# Tuning a helical minibinder against a LysM domain-containing protein

The starting design is a 91-residue helical minibinder that finds no settled position on its target, a LysM domain-containing protein from Alphaproteobacteria. All structures and outcomes here are computed predictions, and none has been confirmed by experiment.

Target sequence: MSGTTTITVAGGNLYEIAARHLGDATQWIRIAQLNGLSDPVLVGLVTLVLPPVDPNAGGGVPRV

Starting design: SNEEKFLAAIRKELAIQKEIIIAEVVKETGINKKLERELKAIAGRMTNAMGDALRDDSVEYGYSEAEVVATMNKLLRQAKEFNINFMRRKQ

Computed backbone of the complex, before any changes:
Amino acid sequence: MSGTTTITVAGGNLYEIAARHLGDATQWIRIAQLNGLSDPVLVGLVTLVLPPVDPNAGGGVPRV
Amino acid sequence: SNEEKFLAAIRKELAIQKEIIIAEVVKETGINKKLERELKAIAGRMTNAMGDALRDDSVEYGYSEAEVVATMNKLLRQAKEFNINFMRRKQ
């Protein structure tokens, strides 16, 4: 989908990334689903595809 | 400081809620002892990461105490639902 971005981070966690890049820590699940992650804690150098910013997208339970 | 006391209370609440989530997920899924150990590790990592993020919301982004608590409660609900679904798929 158009509007995704790619970032590379060293460590951290998806809650912090969602807060910083999506404006809403509760949207961490959107990042996890898009990247096939089941653990919000990031180890080492990780490249993530971020979904488009959507202020109305609340967090949900991953379908994995 | 009052901020330090608030954040310490958040960490304490997260530790309490971690144990509650573990018990509720075990009850909902009936997982064996091996999977229960995995659940405890996952829940521990999730709640520790929540504490880091909530501290950043308070300190770096200027969220009020009420906003931090609301965010914490939403994250805890998500963690419980996530772990129930994850454990069901692993069984």

Every swap is in the binder. Each mutant is made from, and compared with, the parent sequence, meaning the best design so far. A mutant's swaps carry forward only if it ranks higher.

## 1. Arg45 to Lys

What happens when Arg45, in helix 2 and without reliable contacts, becomes another positively charged residue?

The mutant ranks lower. Its placement is still uncertain, so contacts cannot explain why.

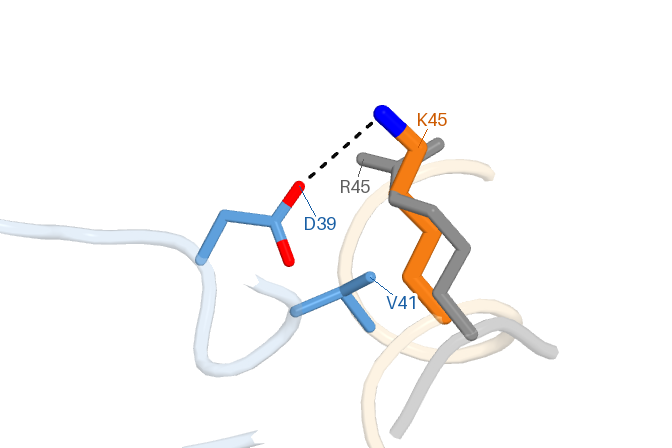
Arg45 to Lys near target Asp39 and Val41, with the old side chain gray, the new one orange and target residues blue. These views use one predicted model apiece and draw its polar contacts as dashes; some don't hold up in repeat predictions, and the text doesn't count them.

## 2. Arg45 to Glu

How does reversing the charge at the same position compare?

This swap is also expected to hurt, and the binder remains unsettled. Since lysine ranks lower too, arginine may offer something beyond charge, such as reach or hydrogen-bond geometry.

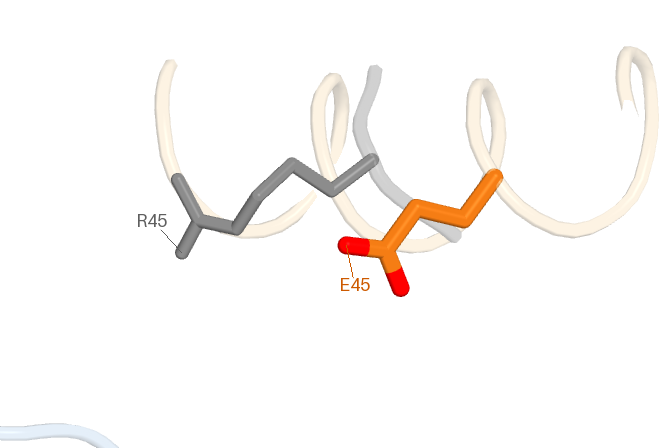
Arg45 to Glu, with the old binder laid onto the new pose and no target residue close enough to draw.

## 3. Asp57 to Leu

Asp57, in helix 2, has no dependable partner either. What does a hydrophobic leucine do there?

It ranks higher, and the mutant becomes the parent sequence. The binder now takes a defined position, although Leu57 only grazes target Ala19 and Ala25. Removing a charge beside these nonpolar residues may matter more than any added packing.

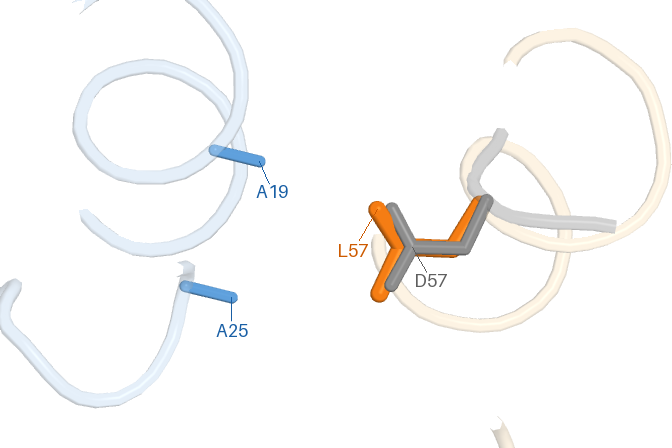
Asp57 to Leu beside target Ala19 and Ala25.

## 4. Phe82 to Asp

Phe82, in helix 3, rests against target Trp28 and Ser38. What if a small acid replaces the ring?

The swap is expected to reduce affinity. The binder loses its defined position, probably because aspartate cannot cover the target tryptophan as a ring does.

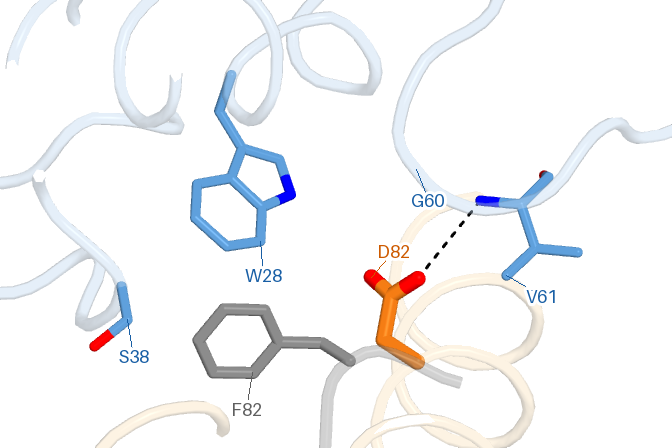
Phe82 to Asp with target Trp28, Ser38, Gly60 and Val61.

## 5. Met46 to Gly

Met46, in helix 2, lies against target Trp28 and Pro40. What follows from removing its side chain?

The mutant ranks far lower and cannot be placed reliably. Glycine likely costs both hydrophobic packing and helix stability.

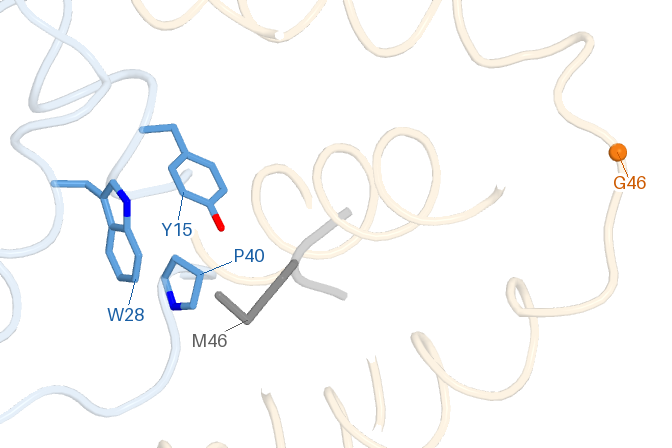
Met46 to Gly, laid onto the earlier design's pose, with target Tyr15, Trp28 and Pro40.

## 6. Leu75 to Ser

Leu75, in helix 3, contacts target Tyr15 and Thr26. How does a small polar serine fare?

It is expected to hurt badly. No clear arrangement of the complex remains, suggesting that leucine's nonpolar bulk helps seat the binder.

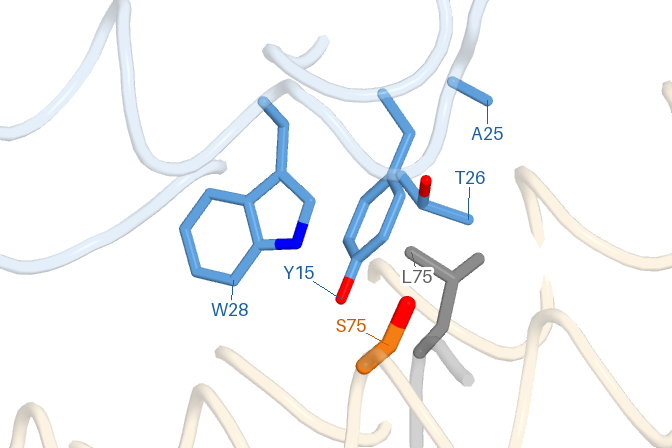
Leu75 to Ser among target Tyr15, Ala25, Thr26 and Trp28.

## 7. Phe86 to Ile

Phe86, in helix 3, meets target Ser38. What comes of trading its ring for a branched chain?

The mutant ranks far higher, so Ile86 joins the parent sequence. It touches the same serine, which leaves the gain largely unexplained. A more compact side chain may let the helix settle closer.

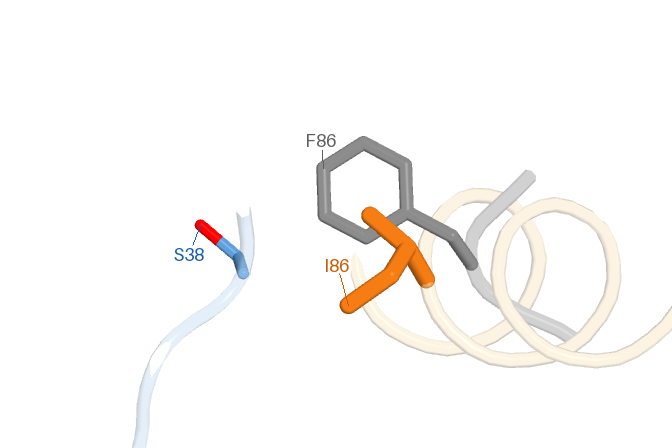
Phe86 to Ile next to target Ser38.

## 8. Phe82 to Trp

Phe82 now touches target Trp28, Ile29, Ala32 and Ser38. What does a larger ring system do?

It is expected to enhance affinity and is carried forward. Trp82 keeps those contacts, reaches target Gln33 and hydrogen bonds to the backbone of target Ser38. The indole probably suits this patch by combining a broad face with an NH donor that phenylalanine lacks.

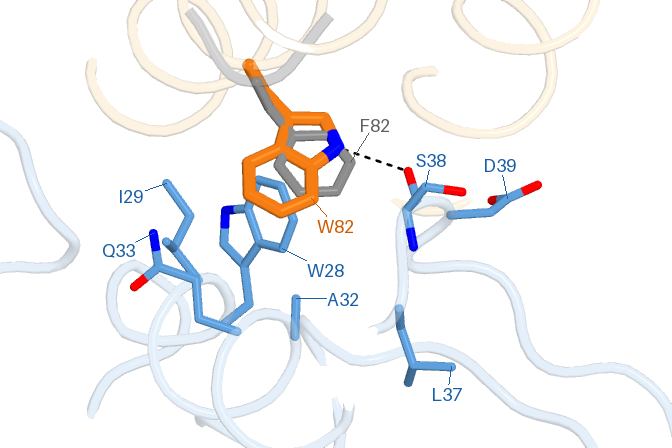
Phe82 to Trp with target Trp28, Ile29, Ala32, Gln33 and Ser38.

## 9. Trp82 to Asp

With Trp82 spread over that patch and bonded to target Ser38, what is the effect of aspartate?

The ranking falls sharply, and the binder's position becomes uncertain. As in mutant 4, a short charged side chain seems poorly matched to this largely nonpolar surface.

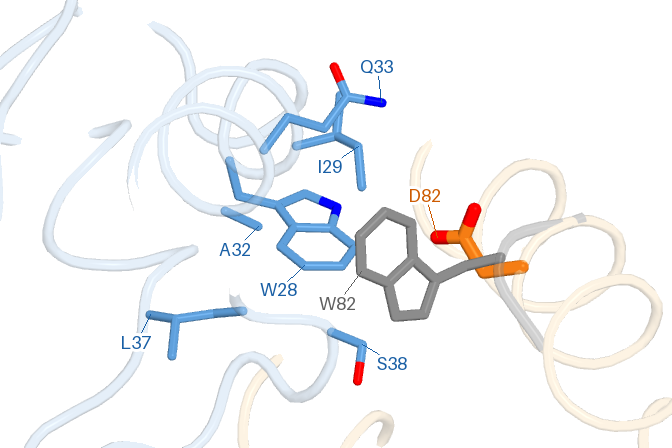
Trp82 to Asp with target Trp28, Ile29, Ala32, Gln33 and Ser38.

## 10. Asp56 to Met and Lys74 to Glu

Asp56, in helix 2, sits near the like charge of target Glu16, while Lys74, in helix 3, touches target Thr26. What happens when both change?

The pair is expected to help, and both swaps enter the parent sequence. Met56 lies along target Glu16 and Arg20, and Glu74 touches target Thr26 and Gly59. Replacing repulsion with packing is a plausible reason, but neither swap is tested alone.

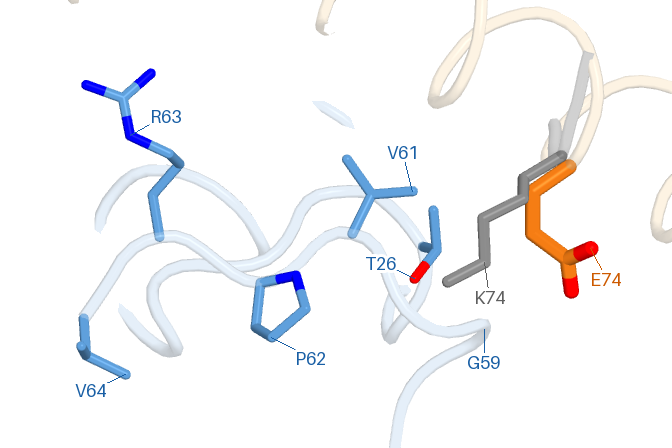
Lys74 to Glu with target Thr26, Gly59, Val61 and Arg63.

## 11. Met50 to Phe and Ala70 to Ile

Met50, in helix 2, contacts target Tyr15, and Ala70, in helix 3, brushes target Val61. How do bulkier residues fare?

Together they rank lower. Both keep similar contacts, and binder Tyr63 and Glu67 now reach target Val61. However, binder Leu75 loses target Tyr15 and binder Trp82 loses target Gln33, so the added bulk may displace helix 3.

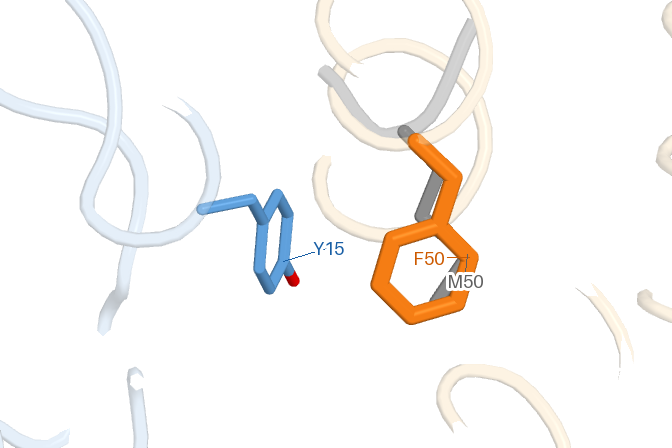
Met50 to Phe beside target Tyr15.

## 12. Asp52 to Tyr

Asp52, in helix 2, is another acid close to target Glu16. What does a neutral aromatic residue change?

The ranking stays about level. Tyr52 removes the like-charge pairing but only skims target Asn13 and Glu16, suggesting a peripheral position.

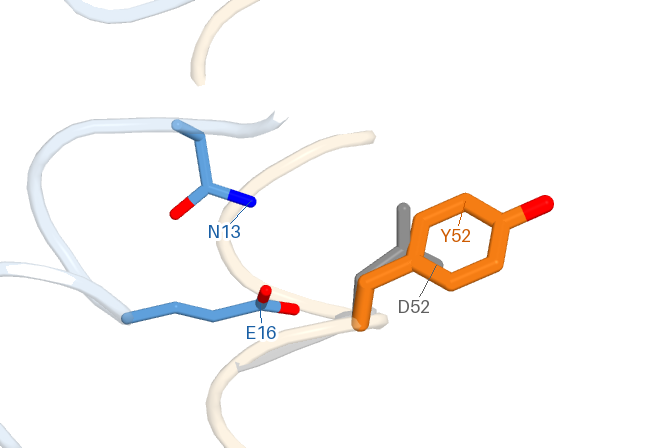
Asp52 to Tyr near target Asn13 and Glu16.

## 13. Ala49 to Tyr

Ala49, in helix 2, sits against target Asn13 and Tyr15. What if its methyl group gives way to a phenol?

The swap is expected to reduce affinity greatly. Tyr49 keeps both partners, adds target Val41 and makes a backbone hydrogen bond to target Asn13. Yet binder Met56 loses target Arg20, and binder Trp82 loses target Gln33. The ring probably wedges apart surfaces that alanine lets meet.

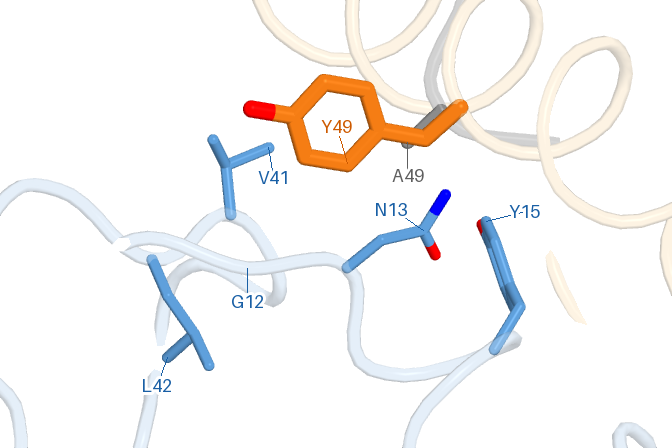
Ala49 to Tyr with target Asn13, Tyr15 and Val41.

## 14. Met46 to Tyr and Tyr63 to Trp

Met46 touches target Trp28 and Pro40, and the binder's loop residue Tyr63 leans on target Arg63. What do larger aromatics do at both sites?

This mutant ranks far lower. Tyr46 keeps target Pro40 but trades target Trp28 for Tyr15, while Trp63 finds no lasting partner. Binder Glu67 loses its salt bridge to target Arg63, and binder Gln78 stops packing against target Trp28. Either swap, or both, could be responsible.

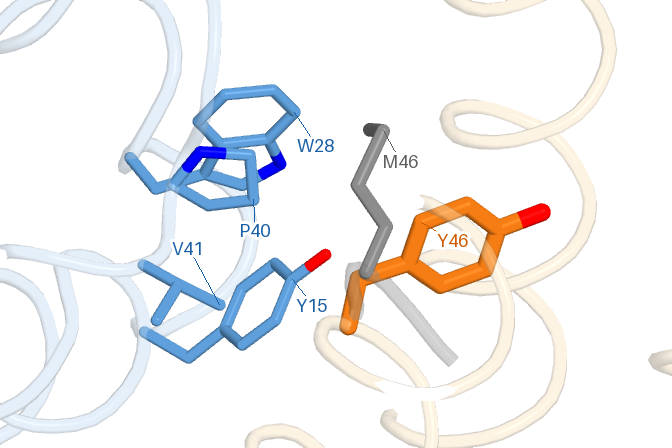
Met46 to Tyr with target Tyr15, Trp28, Pro40 and Val41.

## 15. Gln78 to Tyr

Gln78, in helix 3, nestles among target Thr26, Trp28 and Ile29, hydrogen bonding to Trp28 and the Thr26 backbone. How does tyrosine compare?

It is expected to hurt considerably. Tyr78 still touches target Thr26 and Ile29 and bonds to the backbone of target Gly59, but loses both original hydrogen bonds and all contact with target Trp28. The ring seems too large to take the amide's place.

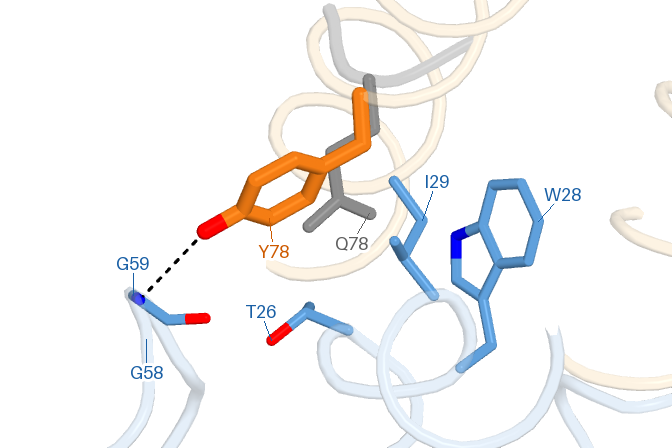
Gln78 to Tyr with target Thr26, Trp28, Ile29 and Gly59.

## 16. Arg45 to Ile and Ile86 to Arg

Arg45 now forms a salt bridge with target Asp39, and Ile86 touches target Ser38. What results from exchanging the two side chains?

The exchange ranks lower. Ile45 meets target Val41, and Arg86 contacts target Ser38 and bonds to its backbone, while binder Trp82 loses target Gln33. The missing salt bridge may contribute, though the two effects cannot be separated.

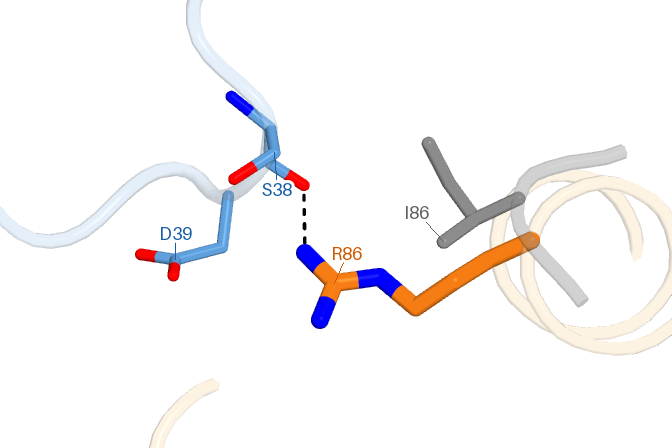
Ile86 to Arg near target Ser38 and Asp39.

## 17. Asp52 to Leu

Asp52 still lies near target Glu16. What does an aliphatic replacement bring?

Predicted affinity hardly moves. Like tyrosine, Leu52 makes only glancing contact with target Asn13 and Glu16, so the repulsion here is probably mild.

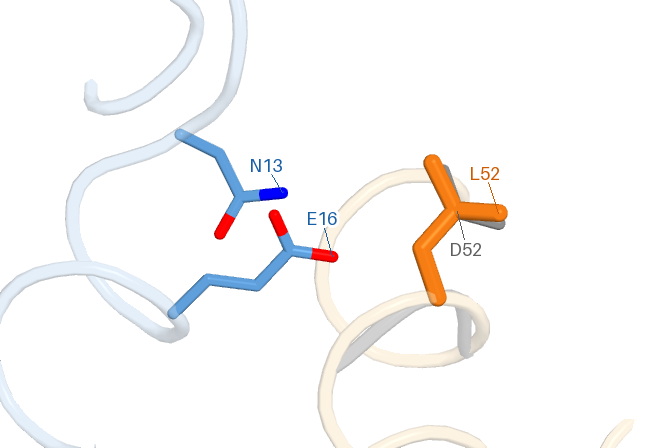
Asp52 to Leu near target Asn13 and Glu16.

## 18. Gly62 to Trp

Gly62, in a binder loop, just reaches target Arg63. What happens with the largest side chain here?

The mutant ranks about even with the parent sequence. Trp62 makes the same faint contact and presumably faces mostly solvent.

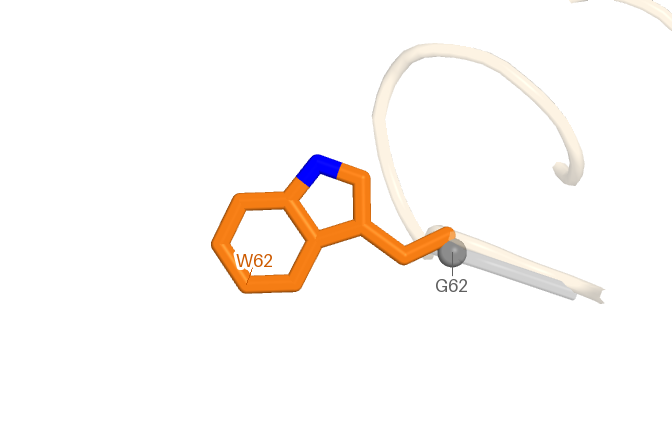
Gly62 to Trp, with no target residue close enough to draw.

## 19. Gly62 to Trp and Gln78 to Thr

Gly62 grazes target Arg63, and Gln78 bonds to target Thr26 and Trp28. How does the loop swap fare alongside threonine?

The pair is expected to make little difference. Trp62 has no consistent contact, and binder Glu67 loses its salt bridge to target Arg63. Thr78 touches target Trp28 and Val61 and retains a hydrogen bond to Trp28. Since the loop swap alone is neutral, threonine appears tolerated, perhaps because it keeps the Trp28 bond that tyrosine loses.

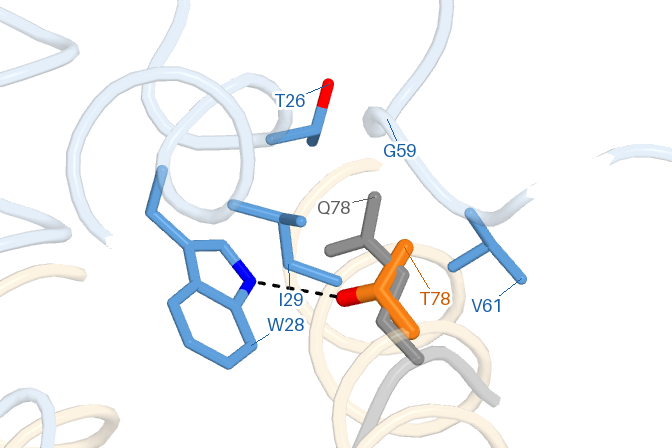
Gln78 to Thr with target Thr26, Trp28, Ile29 and Val61.

## The best design

Mutant 10 is the overall best and ranks far higher than the start, with a confidently predicted interface. It carries Asp56 to Met, Asp57 to Leu, Lys74 to Glu, Phe82 to Trp and Phe86 to Ile.

Final sequence: SNEEKFLAAIRKELAIQKEIIIAEVVKETGINKKLERELKAIAGRMTNAMGDALRMLSVEYGYSEAEVVATMNELLRQAKEWNINIMRRKQ

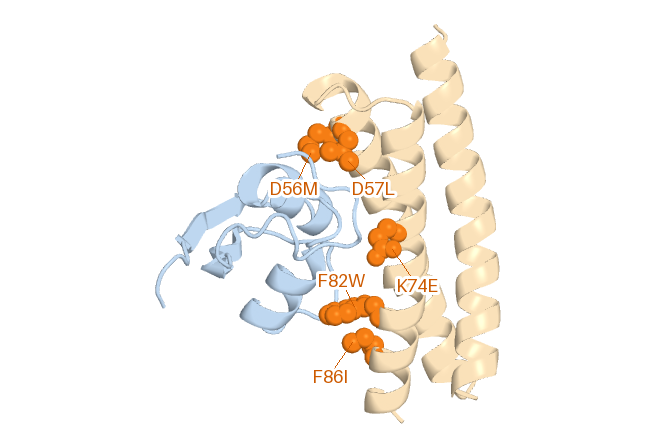
The final complex, with the target pale blue, the binder pale orange and side chains that differ from the start as orange spheres.

## What this target wants from a binder

The predictions favor hydrophobic packing from helices 2 and 3 around target Tyr15 and Trp28. Binder Met46, Leu75 and Trp82 carry this core, with Met50 alongside, and tryptophan adds a hydrogen bond to the target's backbone. Nearby, fit appears to matter more than bulk: binder position 49 favors a small residue, 78 a modest polar one that can bond to target Trp28, and 86 isoleucine over phenylalanine.

At the rim, the predictions favor binder Arg45 facing target Asp39, leucine over aspartate at 57, and Met56 with Glu74 as a pair. Binder positions 52 and 62 tolerate the swaps tried but gain nothing from them.

The changes predicted to cost most are stripping the hydrophobic side chain from binder position 46 or 75, placing an acid at 82, and crowding 49 or 78 with a large ring.